# Reshaping a nanobody surface against a NIPSNAP-family protein

The target is a NIPSNAP family protein from Flavobacterium, possibly one domain of it. The binder is a nanobody of 124 residues.

Target sequence: MITCHLKYVIDPYQLEVFEDYGKRWIKIVNRLGGQHHGYFMPSEGANNIAYALFSFPSFADYENYRKAMFSKDDKECVDAFKLAEDTRCIISYERTFLSPVFE
Starting nanobody: QVQLQESGGGLVQAGGSLRLSCAASGRTYLIDAMGWFRQAPGKEREFVAAVNLFGGSTYYADSVKGRFTISRDNAKNTVFLQMNSLKPEDTAVYYCAGSQMMPELRDVSKARYWGKGTQVTVSS

Structure prediction before any mutation:
Amino acid sequence: MITCHLKYVIDPYQLEVFEDYGKRWIKIVNRLGGQHHGYFMPSEGANNIAYALFSFPSFADYENYRKAMFSKDDKECVDAFKLAEDTRCIISYERTFLSPVFE
Amino acid sequence: QVQLQESGGGLVQAGGSLRLSCAASGRTYLIDAMGWFRQAPGKEREFVAAVNLFGGSTYYADSVKGRFTISRDNAKNTVFLQMNSLKPEDTAVYYCAGSQMMPELRDVSKARYWGKGTQVTVSS
Repeated sequence: MITCHLKYVIDPYQLEVFEDYGKRWIKIVNRLGGQHHGYFMPSEGANNIAYALFSFPSFADYENYRKAMFSKDDKECVDAFKLAEDTRCIISYERTFLSPVFE
Repeated sequence: QVQLQESGGGLVQAGGSLRLSCAASGRTYLIDAMGWFRQAPGKEREFVAAVNLFGGSTYYADSVKGRFTISRDNAKNTVFLQMNSLKPEDTAVYYCAGSQMMPELRDVSKARYWGKGTQVTVSS
């Protein structure tokens, strides 16, 4: 089991656009064989930092997901990438792979 | 690891155009951003352009804005640099770079993966 952690620096004037982006990726990740743990929007503190977490059974499964999400035939993925590209709601992000511990 | 392979360099006259390509291979899931740096003789390597592979956000050095366009084909793990209206001062070795984060690609000391470089020469 591997968990992908994303830290986003977002445009604070486009929080609703980024929330839509996150909802789309929750559905896409779950459809493509992952388990999404959610997007976490700014609440108290910095107004421009958000997080996301999702898991795959292995790096091999993540590699298959990565190939599928970049497919030009997957309209949901294409539309989600286009949303971020057209709006520039994501200023930057950091991706980290973690070993999860569950009870 | 990750290997980066540049192509498309060459000799071109001022005002001309050139298109560079960089293909990534190996463990490509270790990179989320790709871009280009350049180094002229006697100068430090400097940032040119970068693109986020997720979301497609692009960034350019001021000296190339409006003339250069970076693009990507994620299915092929490839980025392109379309260079238009070339000037003699664009003459340099152009290096493909890759990293996990876009901010790392804006600072030469933080880029994680490098290609071997391709020469671009712009004659007057």

Both chains are numbered sequentially, so nanobody positions do not follow an antibody numbering scheme. All structures and binding outcomes below are computed estimates that only experiments could confirm.

## The site

The target surface is mixed. Its helices offer aromatic and greasy side chains (Y21, F59, Y62, M69, F70, F81) alongside charged ones (E63, R66, E85). Its strands add I91, Y93, E94, R95 and F97, and loops supply R88 and I90.

In the starting model, the nanobody's CDR1 placed Y29 on the target's F59, Y62, E63 and R66, and D32 in salt bridges with R66 and R95. In CDR2, F54 covered R66, M69, F70, F81, Y93 and R95. In CDR3, Q100 and M101 met the strand at R95 and E94. Each design below changed the baseline, meaning the best design so far.

## Y29L + D32N

Both changes fell in CDR1. Y29 lay against the target's F59, Y62, E63 and R66. D32 formed salt bridges with R66 and R95, and its backbone hydrogen-bonded to Y93.

This design came out behind in the prediction, and the baseline stayed. The model gave no pose that could be trusted, so there are no new contacts to read. One likely factor is that asparagine has no charge to offer two arginines, though the loss of the tyrosine ring cannot be separated from it.

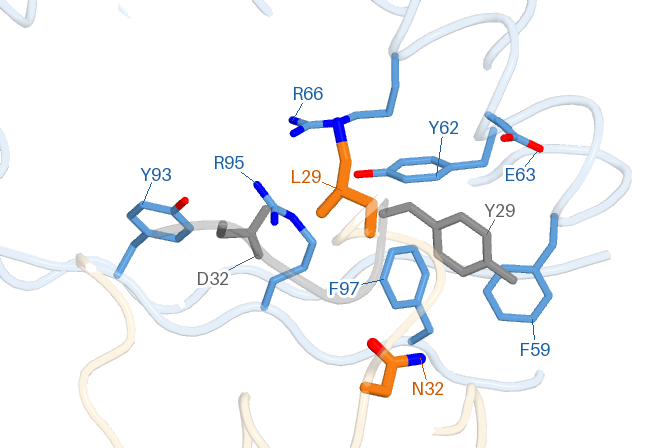
Close-up of Y29L and D32N, with the target's F59, Y62, E63, R66, Y93, R95 and F97; the old side chain is gray, the new one orange and the target's residues blue. Here and below, any dashes link polar atoms that lie close in one sampled model; the text follows the consensus of the predictions, so the two can differ.

## F54I + Y59N

Both changes were in CDR2. F54 spread over the target's R66, M69, F70, F81, Y93 and R95, while the side chain of Y59 hydrogen-bonded to the backbone of I91.

The design came out far ahead in the prediction and became the new baseline. The pose shifted: I54 kept only M69, F70 and F81, and N59 touched nothing steadily. M101 gained a backbone-to-backbone hydrogen bond with R95. Perhaps the smaller, still greasy isoleucine allowed a better overall fit, but the contact list alone does not explain so large a gain.

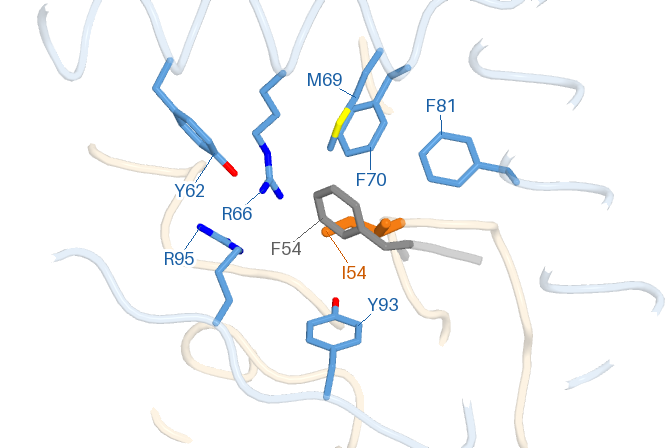
Close-up of F54I, with the target's Y62, R66, M69, F70, F81, Y93 and R95.

## Y29F + L30V + I54V

In the new baseline, Y29 packed against the target's F59, Y62, E63 and F97, and its backbone hydrogen-bonded to R66 and R95. L30 touched F97, and I54 covered M69, F70 and F81. All three changes trimmed a side chain while leaving it greasy or aromatic.

Together they were expected to hurt binding badly, so the baseline was kept. No reliable pose emerged. A plausible reading is that the lost bulk left the contact surface less well filled, but the three changes cannot be told apart.

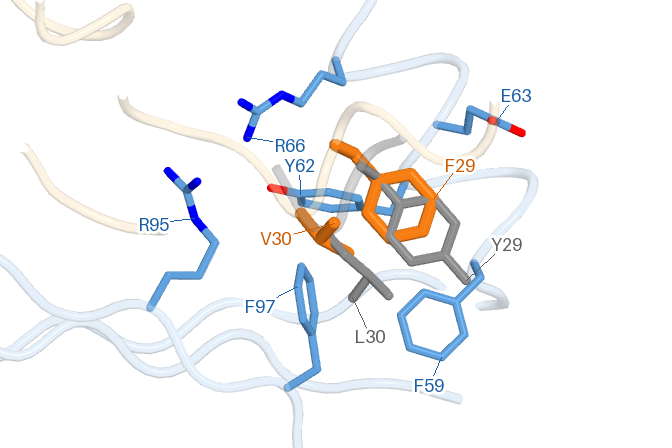
Close-up of Y29F and L30V, with the target's F59, Y62, E63, R66, R95 and F97.

## L53K + M101I

L53, in CDR2, only grazed the target's R66 and F70. M101, in CDR3, packed on R95 and F97 and shared a backbone-to-backbone hydrogen bond with R95.

The prediction put this design far behind, and the baseline stood. In a shifted pose, K53 sat close to R66, and I101 touched E94 instead of R95 and F97. Two positive charges near each other probably counted against the design, alongside the lost contacts at R95.

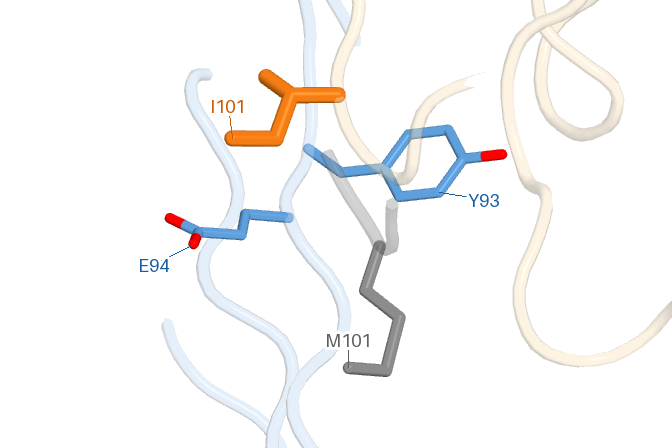
Close-up of M101I, with the old binder laid onto the new pose, and the target's Y93 and E94.

## Y29F + M101I + M102E

Y29 and M101 had the baseline contacts just described, and M102 brushed the target's Y93.

The combination came out far behind in the prediction and was not carried forward. F29 still packed on F59, Y62, E63 and F97, and added R66. I101 merely grazed E94, and E102 lay against S92. With the ring contacts intact, the lost hold of residue 101 on R95 is a more visible suspect than the ring itself, though nothing here isolates it.

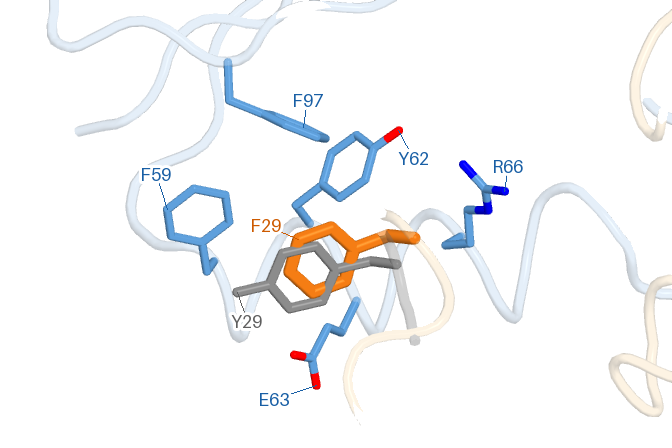
Close-up of Y29F, with the target's F59, Y62, E63, R66 and F97.

## Y29W + G56H

Here a larger aromatic replaced Y29, and a ring was added at G56, a CDR2 glycine that barely met the target's E85.

Predicted binding fell far below the baseline, which remained in place. W29 kept the aromatic neighbors and reached R66, and H56 packed on E85. Meanwhile I54 lost M69, F70 and F81 and turned to Y93. The added bulk may have disturbed how CDR2 sat on the greasy patch.

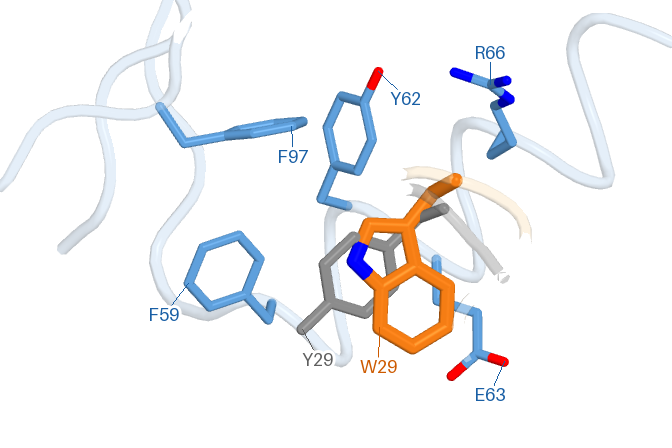
Close-up of Y29W, with the target's F59, Y62, E63, R66 and F97.

## Y29R + E104L

Y29 kept its role among the target's F59, Y62, E63 and F97. E104, in CDR3, had no steady target contact.

This design was expected to hurt binding severely, and the baseline was unchanged. The model offered no dependable pose. Arginine could in principle pair with E63, but it lacks an aromatic ring and would bring positive charge near R66, which may be why it suited the site poorly.

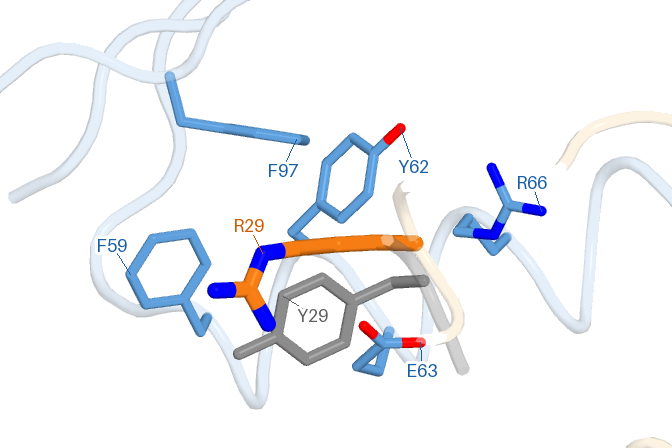
Close-up of Y29R, with the target's F59, Y62, E63, R66 and F97.

## Y29E + M102L + P103Y

Besides Y29, this design altered two CDR3 residues near the target's Y93: M102, which grazed it, and P103, which packed on it.

It came out far behind in the prediction, leaving the baseline as it was. E29 kept only Y62 and E63, and its negative charge sat close to that of E63. L102 and Y103 made no steady contact. Like charges at position 29 are a likely part of the trouble.

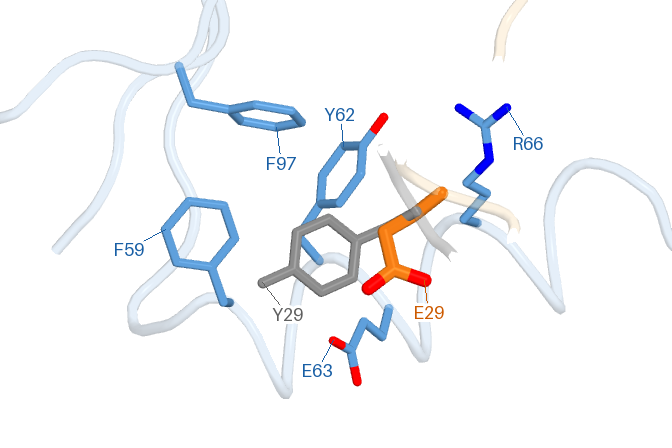
Close-up of Y29E, with the target's F59, Y62, E63, R66 and F97.

## Y29F + E104N

This pair removed the hydroxyl of Y29 and the charge of E104, which still touched nothing on the target.

The prediction again placed the design far behind, so it was set aside. F29 packed on F59, Y62, E63, R66 and F97, but its backbone hydrogen bonds to R66 and R95 were gone, as were M101's contacts with R95. The ring was well placed, so loss of the polar hydroxyl may matter, although no contact shows how.

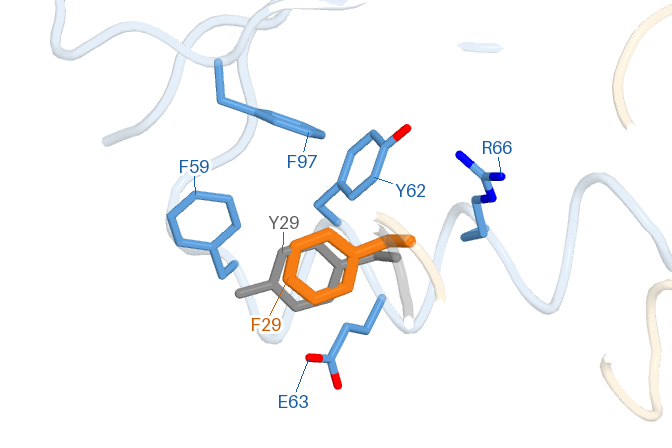
Close-up of Y29F, with the target's F59, Y62, E63, R66 and F97.

## G55I + N59Y + P103K

G55, in CDR2, barely touched the target's F81 and E85. N59 had no steady contact, and P103 packed on Y93.

This design came out ahead in the prediction and became the new baseline. I55 packed on I90 and Y93, K103 formed a salt bridge with E94, and Y59 still touched nothing steadily. Added greasy surface and an opposite-charge pair both plausibly helped, but their shares are unknown.

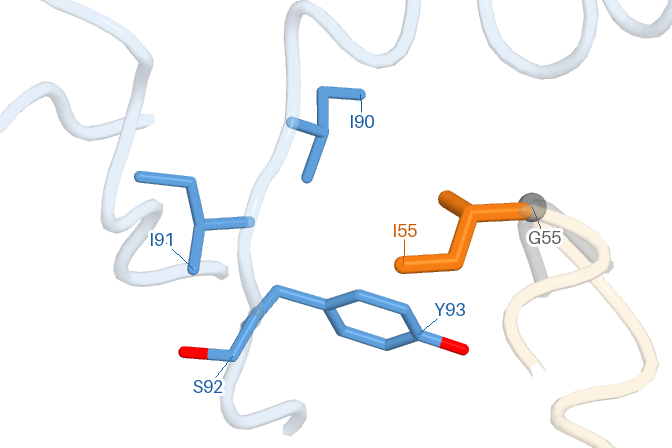
Close-up of G55I, with the old binder laid onto the new pose, and the target's I90, I91, S92 and Y93.

## I54F + G56D + Q100N

In this baseline, I54 packed on the target's F70, F81 and Y93. The backbone of G56 hydrogen-bonded to R88, and the side chain of Q100 to the backbone of R95.

The design was predicted to bind far worse, and the baseline held. The pose shifted. F54 covered R66, M69, F70 and F81, D56 made a salt bridge with K72, and N100 hydrogen-bonded to Y93. However, N52 lost its contacts with Y93. These new contacts look favorable one by one, so the list does not explain the size of the drop.

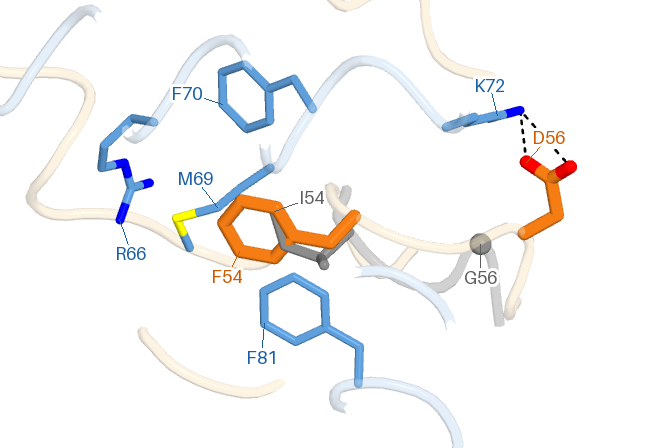
Close-up of I54F and G56D, with the old binder laid onto the new pose, and the target's R66, M69, F70, K72 and F81.

## I31W + G56E

Both residues met the target through their backbones: I31 hydrogen-bonded to R66, and G56 to R88.

The pair came out far behind in the prediction, and the baseline carried on. No trustworthy pose resulted. Both new side chains are much larger than the old ones, so crowding is a reasonable guess.

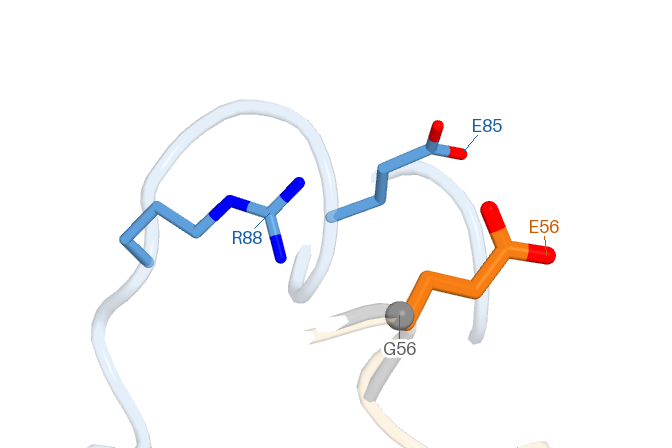
Close-up of G56E, with the target's E85 and R88.

## Y29H + D32F + G56V

Y29 packed on the target's F59, Y62, E63, R66 and F97. D32 held salt bridges with R66 and R95, and G56 kept its backbone hydrogen bond to R88.

Predicted binding was far worse, and the baseline was retained. Again the model found no pose worth trusting. Phenylalanine cannot answer the charges of R66 and R95, which is the plainest likely cost among the three changes.

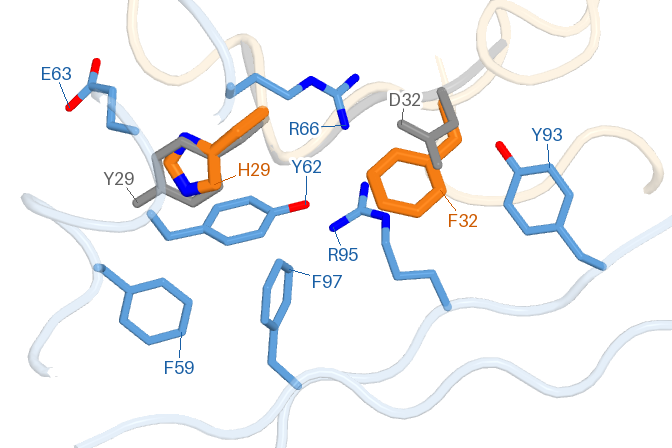
Close-up of Y29H and D32F, with the variant laid onto the earlier design's pose, and the target's F59, Y62, E63, R66, Y93, R95 and F97.

## L30Y + I55Y

L30 barely touched the target's R95, while I55 packed on I90 and Y93.

This design fell far behind in the prediction and was dropped. Y55 hydrogen-bonded to Y21 and packed on Y21, F81, A84 and Y93, but Y30 found no steady contact. N52 and I54 lost their packing on Y93. The larger tyrosine may have gained its own contacts at its neighbors' expense.

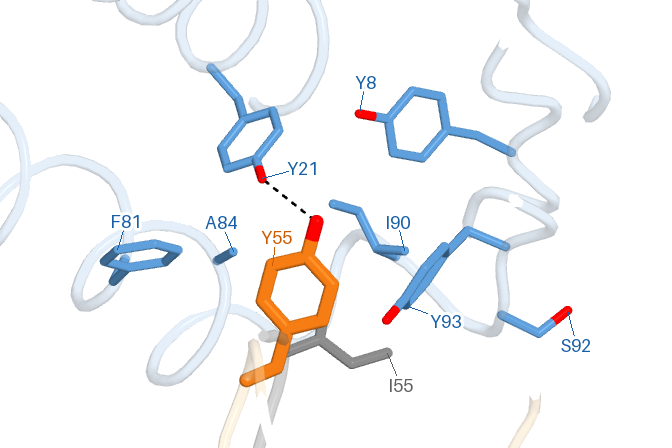
Close-up of I55Y, with the target's Y8, Y21, F81, A84, I90, S92 and Y93.

## Y29F + I54N

Y29 held its usual aromatic neighbors, and I54 packed on the target's F70, F81 and Y93.

The outcome was a large predicted loss, so the baseline stayed. F29 kept F59, Y62, E63 and F97, along with the backbone hydrogen bond to R95. N54 hydrogen-bonded to Y93 but no longer packed on F70 or F81. A polar side chain probably suits that greasy patch poorly.

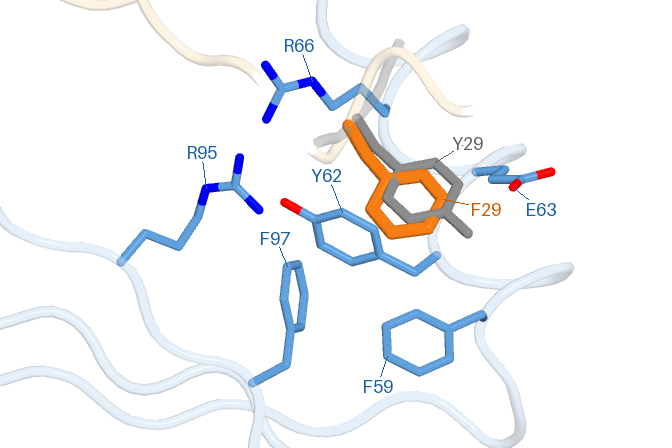
Close-up of Y29F, with the target's F59, Y62, E63, R66, R95 and F97.

## N52D + Q100L

N52 hydrogen-bonded to the target's Y93 and packed on it. The side chain of Q100 hydrogen-bonded to the backbone of R95.

Together these changes came out ahead in the prediction, setting a new baseline. D52 kept both interactions with Y93, and L100 packed on R95. Several hydrogen bonds disappeared, including those from the backbones of Y29 and G56, so the contacts do not explain the gain.

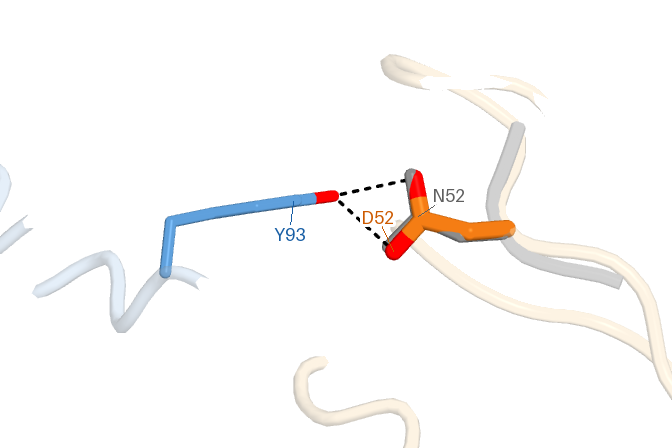
Close-up of N52D, with the target's Y93.

## L30S + M34S

Both changes put a small polar residue in CDR1. L30 barely touched the target's F97, and M34 had no steady target contact.

The design came out behind in the prediction, and the baseline remained. S30 only grazed R95, and S34 touched nothing, though the backbone of Y29 regained a hydrogen bond to R95. Losing greasy bulk at both positions may have cost some stability in the loop, but the target contacts cannot show this.

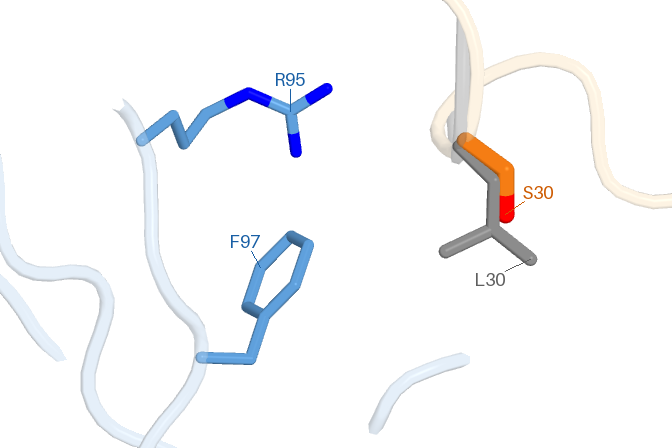
Close-up of L30S, with the target's R95 and F97.

## The best design

The best design is the baseline set by N52D + Q100L, which was predicted to bind far better than the starting nanobody.

Best nanobody: QVQLQESGGGLVQAGGSLRLSCAASGRTYLIDAMGWFRQAPGKEREFVAAVDLIIGSTYYADSVKGRFTISRDNAKNTVFLQMNSLKPEDTAVYYCAGSLMMKELRDVSKARYWGKGTQVTVSS

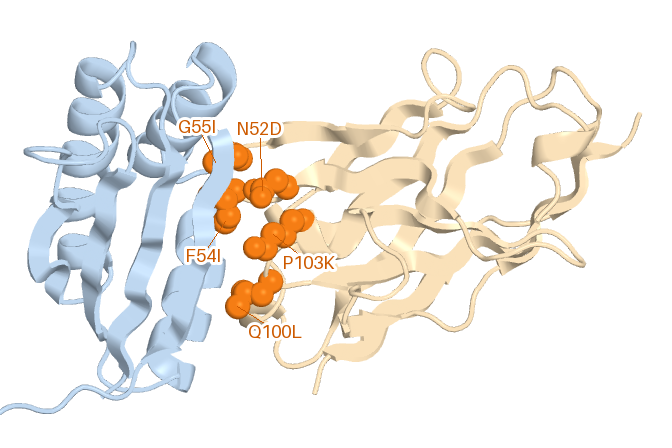
The whole final complex, with the target pale blue, the binder pale orange, and the side chains that differ from the start shown as orange spheres.

## What this target wants from a binder

The predictions favor tyrosine at nanobody position 29, set among the target's F59, Y62, E63 and R66. Leucine, phenylalanine, tryptophan, arginine, glutamate and histidine all came out behind there. Each arrived with other changes, however, and phenylalanine often kept the packing, so the ring alone does not seem to be enough.

Position 32 favors a negative charge facing the target's R66 and R95; asparagine and phenylalanine appeared only in losing combinations. Position 52 tolerates aspartate, which kept the contact with Y93.

Position 54 favors a mid-sized greasy side chain over F70 and F81. Isoleucine was in the design with the large gain, while valine, asparagine and a return to phenylalanine were all in designs that fell far behind. Next to it, isoleucine at 55 suits I90 and Y93, and tyrosine there did not improve on it.

Glycine at 56 is best left alone, since histidine, aspartate, glutamate and valine all came in losing sets. Position 59 gives no clear lesson, because both asparagine and tyrosine arrived in winning ones. In CDR3, leucine at 100 and lysine at 103, near E94, belong to the favored design, while isoleucine at 101 appeared only in losing ones.

What to avoid, on these predictions, is positive charge near R66, negative charge near E63, and polar side chains over the F70 and F81 patch. Because every design combined changes, single-residue variants would be the natural next test.